Engineer: How does a small helical binder cover exposed valines, leucines and methionines while also satisfying the charged side chains among them? That is the problem at this site on a recombinase family protein from Nocardia.

The target sequence is: MTALLPLAYGYLRDDLIGDRDRERGEDTLRAAARSLGYELAAVFHEPPPQDGLLPPAFADLIQECRRAAAHVVITLPGHLSNMSMSRMVLQEVLHVRAEAVVHEVAH

The starting minibinder, 83 residues long, is: MSAEERRTFRLLKFALSVLAREYPDLVGPRALRVAKTDSIPVKRRGLLRAFKAIAKAKGLDPDQFAARILMEGLEELRAAERQ

Co-folded model of the target and the binder:
Amino acid sequence: MTALLPLAYGYLRDDLIGDRDRERGEDTLRAAARSLGYELAAVFHEPPPQDGLLPPAFADLIQECRRAAAHVVITLPGHLSNMSMSRMVLQEVLHVRAEAVVHEVAH
Amino acid sequence: MSAEERRTFRLLKFALSVLAREYPDLVGPRALRVAKTDSIPVKRRGLLRAFKAIAKAKGLDPDQFAARILMEGLEELRAAERQ
């Protein structure tokens, strides 16, 4: 019987991939998760930037990682940042709040 | 320890220092000592507990609060790097 793989979640900024490329983006993350030994449970798609501090889809990602005890987030290079927050802050928020680490897919 | 790991530990130090300055009556004496002592690392679980406790006491979203404090810590880290 197939062993259950640990879960990972994906994160993609839609403004960087465009709506028509959402499926391709998810497939890229799924392949990366599979190569790391994870099942990609869902992908959180960030809408264009808003005036809030924490991006809303990123906030949902934190909560889901905490709920599911998932410790790996898969994303593309450059996706974990915005105008108000650098990658370093966002990855540490995820690490401190959800005990999860980020894996950026190698190109 | 890599340079990135060392920089991350410094970020956590500055974040705790920000908490100690902005919420002095909610940060215990051990946390203050950790913030001021370079040789004592900040534990992420300790920082998590501090974020939760302070956010609850102030009625704030703990994820948004953590993001704000870490941003302020990063600004201080960058200032220290410029010397």

Analyst: It has to match both shape and polarity, because burying a charge without a partner is costly. All structures and binding changes here are computed predictions, not laboratory measurements. Every edit is to the binder, and each mutant is compared with the parent sequence, meaning the best design up to that point.

Engineer: Binder Q64, in helix 4, rests against target L54 and hydrogen-bonds to its backbone. True or false: Q64→I changes predicted binding very little.

Analyst: False; predicted binding deteriorates sharply, and the mutant has no reliable placement on the target. Isoleucine is branched and nonpolar, so it may suit the exposed loop backbone less well than a flexible amide does.

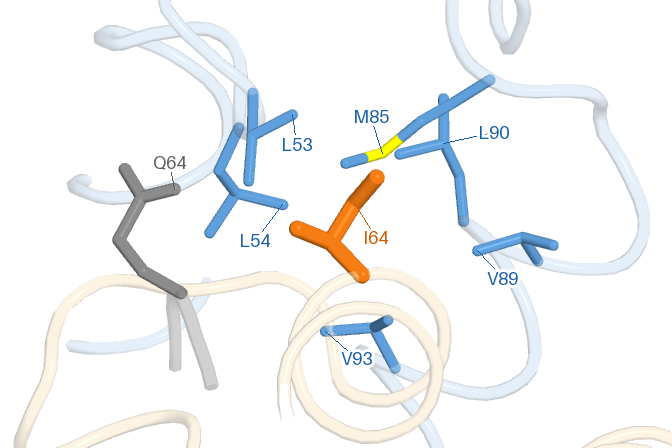
Q64→I is laid onto the parent's pose near target L53, L54 and M85, with the old side chain gray, the new one orange and target residues blue. The close-ups each come from a single predicted structure, whose polar contacts are dashed; the text counts only contacts that most of the models share.

Engineer: Binder R44, in helix 3, forms a salt bridge with target E92, hydrogen-bonds to H95 and lies against H95 and V96. Briefly, what does R44→F do to binding?

Analyst: It impairs it severely in the prediction, leaving no trustworthy complex. Phenylalanine offers bulk but neither charge nor hydrogen-bond donors, which probably matter on this polar stretch.

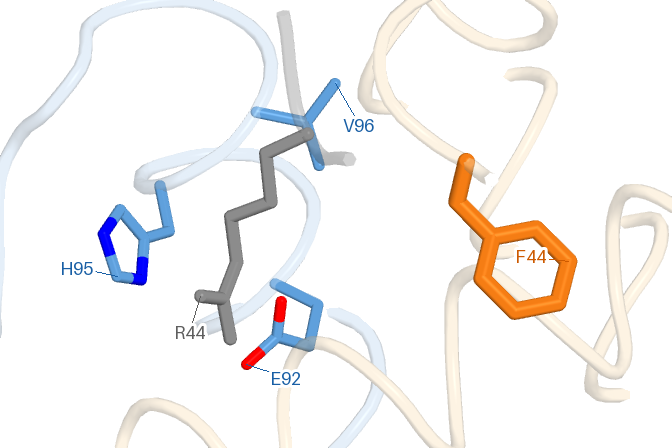
R44→F is overlaid on the parent's pose beside target E92, H95 and V96.

Engineer: Is binding enhanced by R44→A, which trims that same arginine to a methyl group?

Analyst: No, it is predicted to be greatly diminished, again with an uncertain pose. Since large and small nonpolar replacements both fail, the position seems to need arginine's combination of reach and polarity.

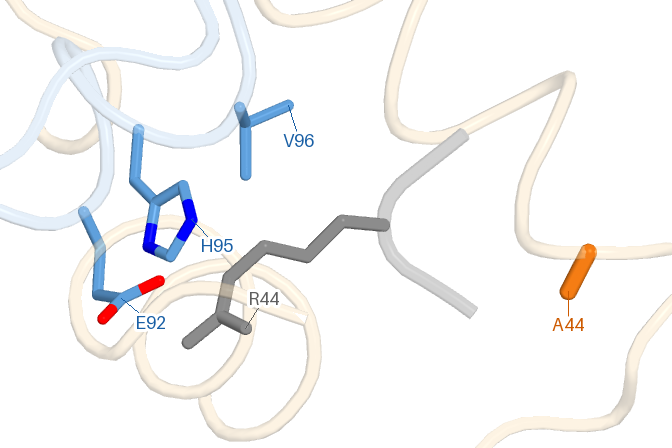
R44→A is overlaid on the parent's pose beside target E92, H95 and V96.

Engineer: Binder L70, in helix 4, sits against target E92 and V93. Will the target be bound less tightly after L70→R?

Analyst: Yes, far less tightly by prediction, and no convincing arrangement emerges. Although a glutamate is nearby, the likely cost is pushing a charge against the nonpolar side chain of target V93.

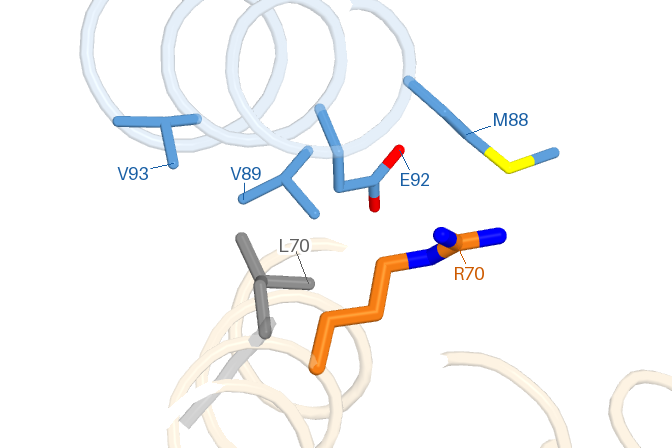
L70→R is shown with target M88, V89, E92 and V93.

Engineer: Binder D63, also in helix 4, touches target I62, hydrogen-bonds to target Q63 and forms a salt bridge with target R97. True or false: D63→E makes little difference.

Analyst: False; modelled binding deteriorates badly, and the binder cannot be placed with confidence. The charge is unchanged, so geometry is the probable cause: an extra methylene may carry the carboxylate past its partners.

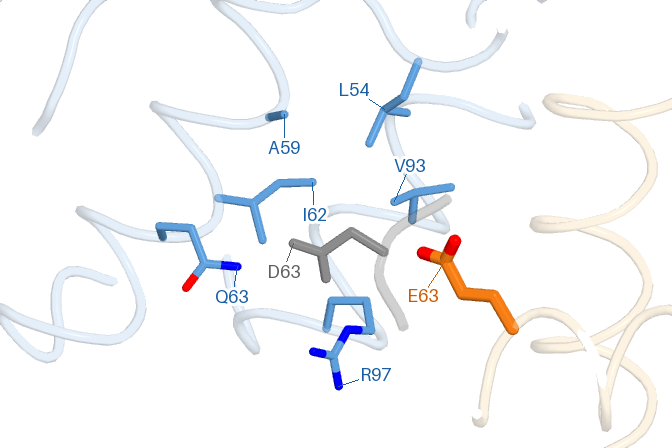
D63→E is laid onto the parent's pose near target I62, Q63 and R97.

Engineer: Farther along helix 4, binder L74 touches target V89. In brief, how does L74→Y affect binding?

Analyst: It improves predicted binding, and this mutant becomes the parent sequence. The tyrosine covers target S86 and M88 as well as V89. Binder A67, M71 and L77 gain contacts with target L54, L53 and M88 respectively, though binder Q64 loses its backbone hydrogen bond. A side chain with a polar tip may suit this boundary between serine and hydrophobic residues.

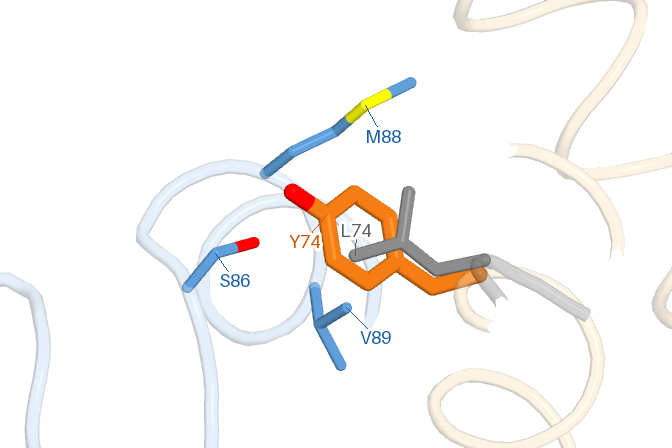
L74→Y is shown with target S86, M88 and V89.

Engineer: Binder P62, early in helix 4, leans on target R97. Is binding enhanced by P62→Y?

Analyst: No, it is expected to be much diminished. The tyrosine reaches target V96 and R97, and binder E4 gains a salt bridge with target R87. However, binder L48 and A66 lose contact with R97, and binder R44 with V96. The large ring may displace its neighbours.

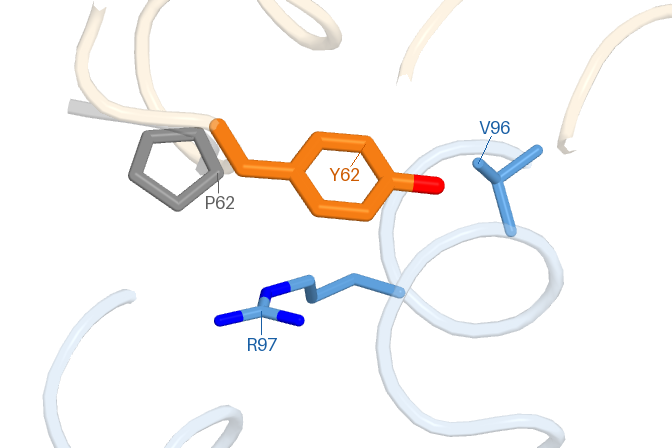
P62→Y is shown with target V96 and R97.

Engineer: Take L48→R/D63→N/Q64→W/L70→R. In the parent sequence, L48 of helix 3 touches target V96 and R97, D63 pairs with target R97, Q64 meets target L54, and L70 meets target E92 and V93. Will the target be held less tightly?

Analyst: Yes, much less tightly in the prediction, with no dependable pose. L70→R was damaging alone and may be enough here, but the effects of these edits cannot be separated.

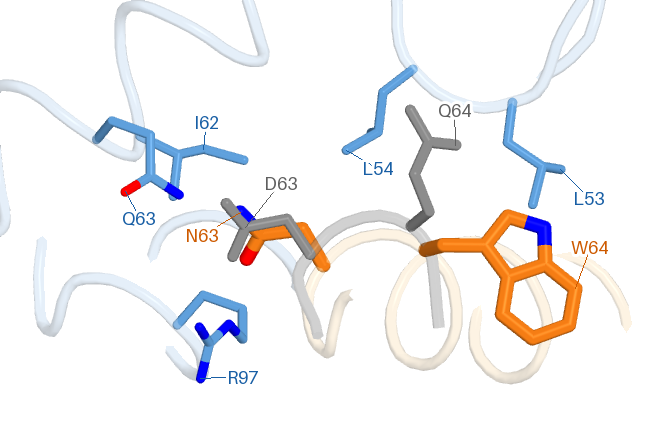
Q64→W and D63→N are laid onto the parent's pose near target L54, Q63 and R97.

Engineer: Binder L47, in helix 3, only grazes target V96. True or false: L47→I changes binding very little.

Analyst: True, as modelled, so the leucine stays. Isoleucine settles against target V96 while binder R44 loses its contact there, so the gain and loss may cancel.

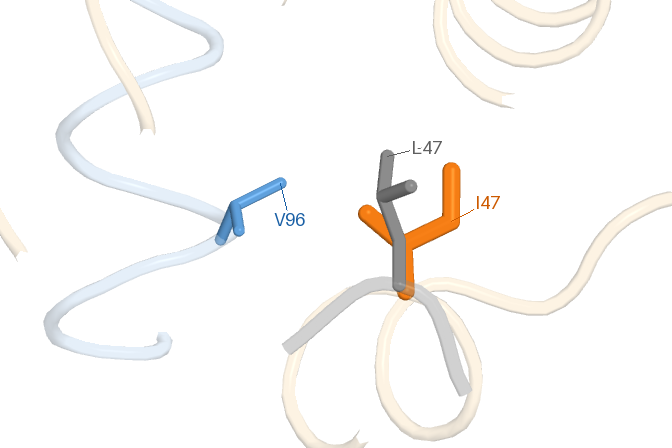
L47→I is shown with target V96.

Engineer: Binder L12 in helix 1 skims target E92, and F51 in helix 3 rests on target V96. A67 meets target L53 and L54, while Y74 covers target S86, M88 and V89. Briefly, what does L12→V/F51→L/A67→S/Y74→F do?

Analyst: It heavily impairs predicted binding. F74 retains the tyrosine's contacts and V12 remains marginal, but L51 and S67 only brush the target. Binder L48 also loses target R97, and M71 loses target L53. Thinner hydrophobic packing is a plausible cause, though no single edit can be blamed.

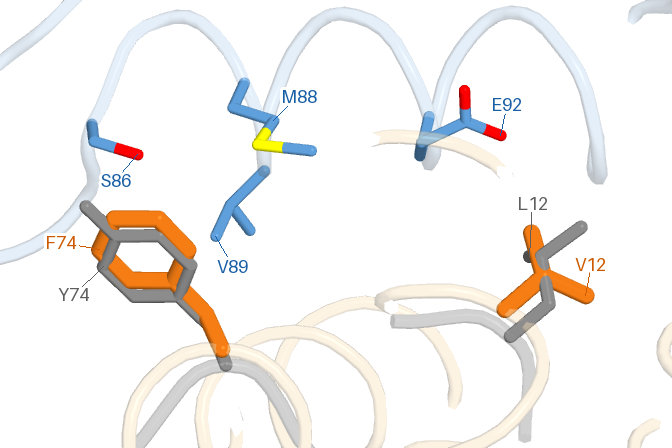
Y74→F and L12→V are shown with target S86, M88, V89 and E92.

Engineer: Back at binder P62, which lies against target R97, is binding enhanced by P62→I?

Analyst: Yes, predicted binding is greatly enhanced, and the edit joins Y74 in the parent sequence. Isoleucine touches the same arginine, while binder L48 loses its contact with it, so the contacts do not explain the gain.

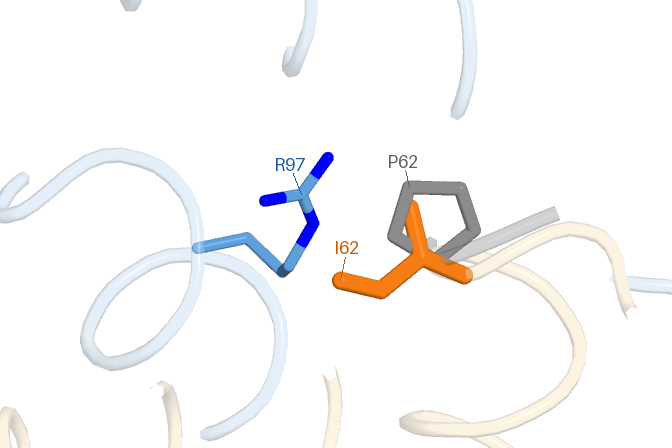
P62→I is shown with target R97.

Engineer: Along helix 4, Q64 now touches and hydrogen-bonds to target L54, A67 meets target L54 and M85, M71 meets target M85, and Y74 covers target S86, M88 and V89. Will binding be looser after Q64→M/A67→K/M71→L/Y74→V?

Analyst: Yes, far looser by prediction, and the mutant finds no credible docking position. Lysine may crowd a nonpolar spot and valine may lack reach, but neither edit is seen alone.

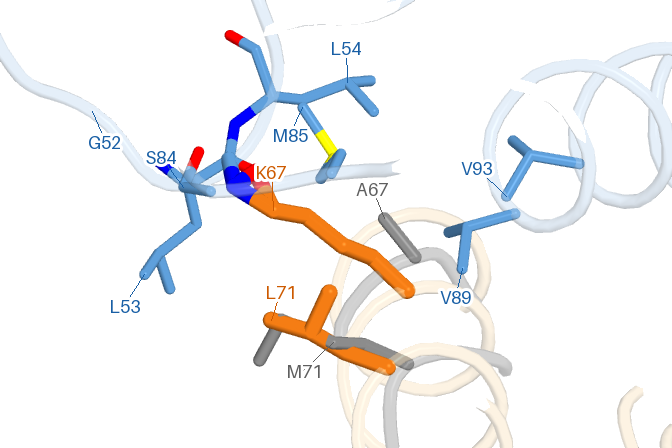
A67→K and M71→L are shown with target L53, L54, M85 and V89.

Engineer: Binder L70 still contacts target E92 and V93. True or false: compared with the parent sequence, L70→Y changes binding very little.

Analyst: True in the prediction, and L70 is retained. Tyrosine extends the contact to target V89 and V96, but binder R44 loses V96 and binder R45 loses a salt bridge with target E99. The position appears to accept a large neutral side chain much more readily than arginine.

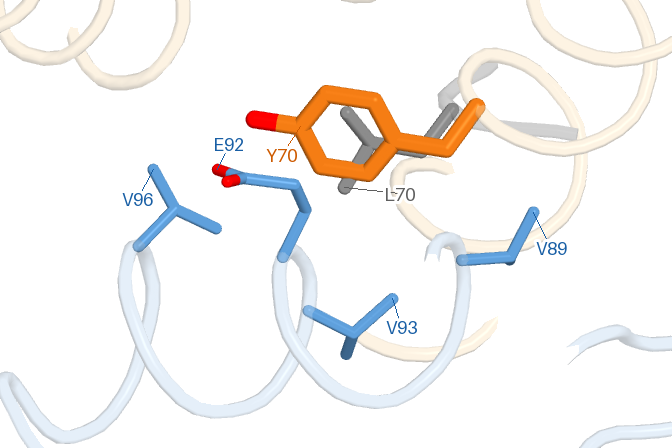
L70→Y is shown with target V89, E92, V93 and V96.

Engineer: Binder L11, in helix 1, lies against target M88 and E92. R44 engages target E92, H95 and V96, L47 grazes that valine, and D63 engages target I62, Q63 and R97. In short, how does L11→I/R44→M/L47→V/D63→V fare?

Analyst: Computed binding is severely impaired, with no reliable complex to inspect. Removing the charges at binder 44 and 63 is the likely cause, given how sensitive each position is alone, though this combination cannot prove it.

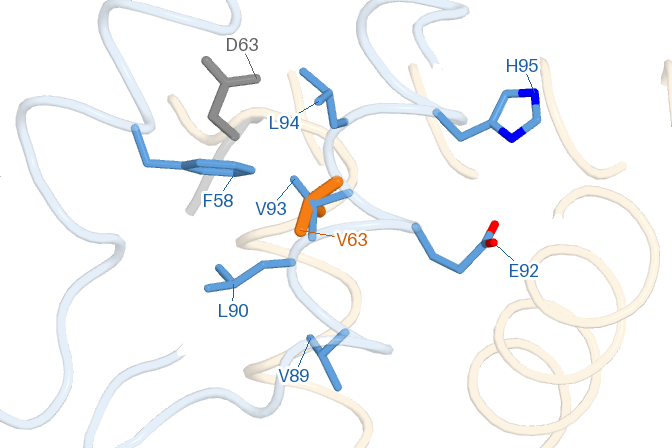
D63→V is laid onto the parent's pose, with target E92, V93 and H95 among the residues drawn.

Engineer: Is binding enhanced by L11→M, at that leucine beside target M88 and E92?

Analyst: No, it is predicted to be essentially unaltered, and the edit is not kept. Methionine touches the same residues, so it seems an adequate hydrophobic substitute. The salt bridge from binder R45 to target E99 disappears without evident cost.

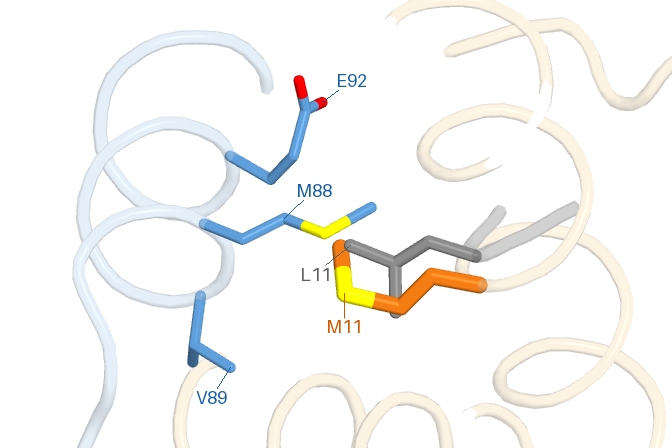
L11→M is shown with target M88, V89 and E92.

Engineer: Will the target be bound less tightly after Y74→D, which replaces the ring lying over target S86, M88 and V89?

Analyst: No, about equally tightly as modelled, and Y74 stays. Aspartate gives up target M88 but keeps V89 and hydrogen-bonds to S86, while binder L12 and M71 pick up target E92 and S84 respectively. A polar interaction may compensate for the smaller surface.

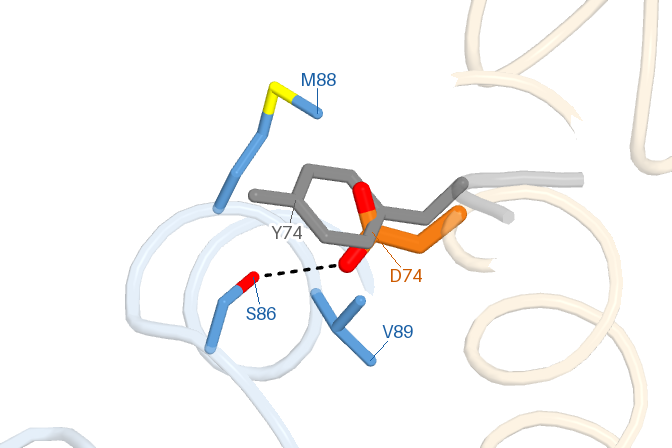
Y74→D is shown with target S86, M88 and V89.

Engineer: Binder L12 lightly brushes target E92 and V96, L48 rests on target V96, A53 in helix 3 has no consistent target contact, and binder I62 touches target R97. True or false: L12→Y/L48→D/A53→I/I62→P changes binding very little.

Analyst: False; predicted binding improves, and all of these edits enter the parent sequence, including the return to proline. Y12 hydrogen-bonds to target E92 and H95 and lies against E92 and V96. D48 forms a salt bridge with target R97, which P62 also touches, while I53 makes no lasting contact. Binder L47 closes onto target V96. Binder R44 trades its polar links with target E92 and H95 for a hydrogen bond to the V96 backbone and contact with E99. The reorganized polar network probably helps, but no edit earns the credit alone.

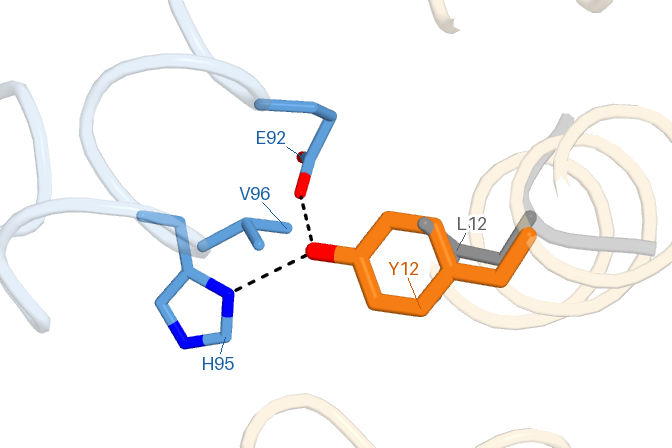
L12→Y is shown with target E92, H95 and V96.

Engineer: Binder D48 now pairs with target R97. Briefly, what does D48→N do to binding?

Analyst: It has no appreciable predicted effect, so D48 remains. Asparagine hydrogen-bonds to target R97 and touches V96, although binder Y12 loses its bond to target H95 and binder R44 loses its new links. A neutral polar partner for the arginine seems sufficient here.

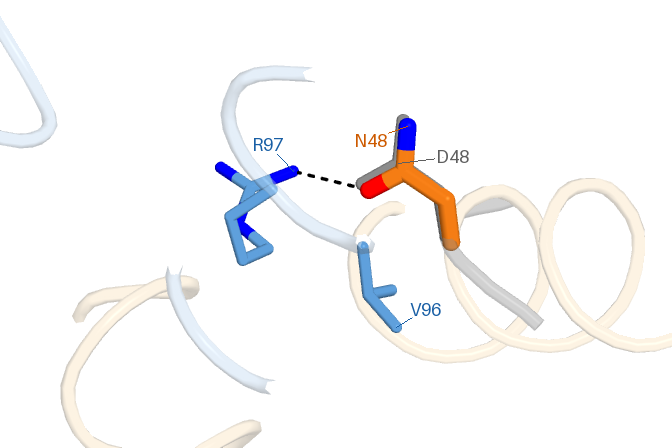
D48→N is shown with target V96 and R97.

Engineer: Which design ranks highest overall?

Analyst: The one carrying L12→Y/L48→D/A53→I/L74→Y relative to the start. It is predicted to bind far better than the starting design, and its interface is modelled with confidence.

Its sequence is: MSAEERRTFRLYKFALSVLAREYPDLVGPRALRVAKTDSIPVKRRGLDRAFKIIAKAKGLDPDQFAARILMEGYEELRAAERQ

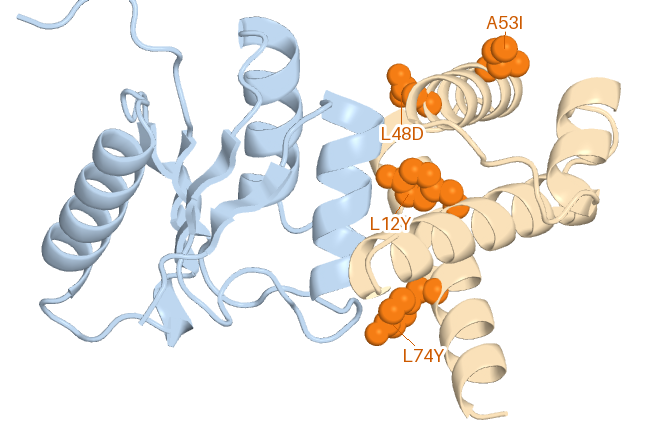
The whole final complex shows the target in pale blue and the binder in pale orange, with side chains that differ from the start as orange spheres.

Engineer: What does this target want from a binder?

Analyst: The predictions favor hydrophobic coverage bordered by well-placed polar groups. The clearest preferences are arginine at binder 44, near target H95, V96 and E99, and aspartate at 63, paired in the final model with target R66 and R97. They also favor glutamine at 64 beside target L54, and leucine or tyrosine at 70 over target V93. At 74, tyrosine or aspartate can reach both S86 and V89 of the target.

Leucine or methionine serves at binder 11, and leucine or isoleucine at 47, while F51, A67 and M71 supply further nonpolar contact. Tyrosine at 12 and aspartate or asparagine at 48 give partners to target E92 and R97, though their advantage is seen only in combination. At binder 62, isoleucine is favored as a single edit, even though the best design has proline.

The predictions argue against nonpolar replacements at binder 44, tyrosine at 62, a longer acid at 63, isoleucine at 64 and arginine at 70. They favor added contact mainly where the neighbouring side chains can stay engaged with the target.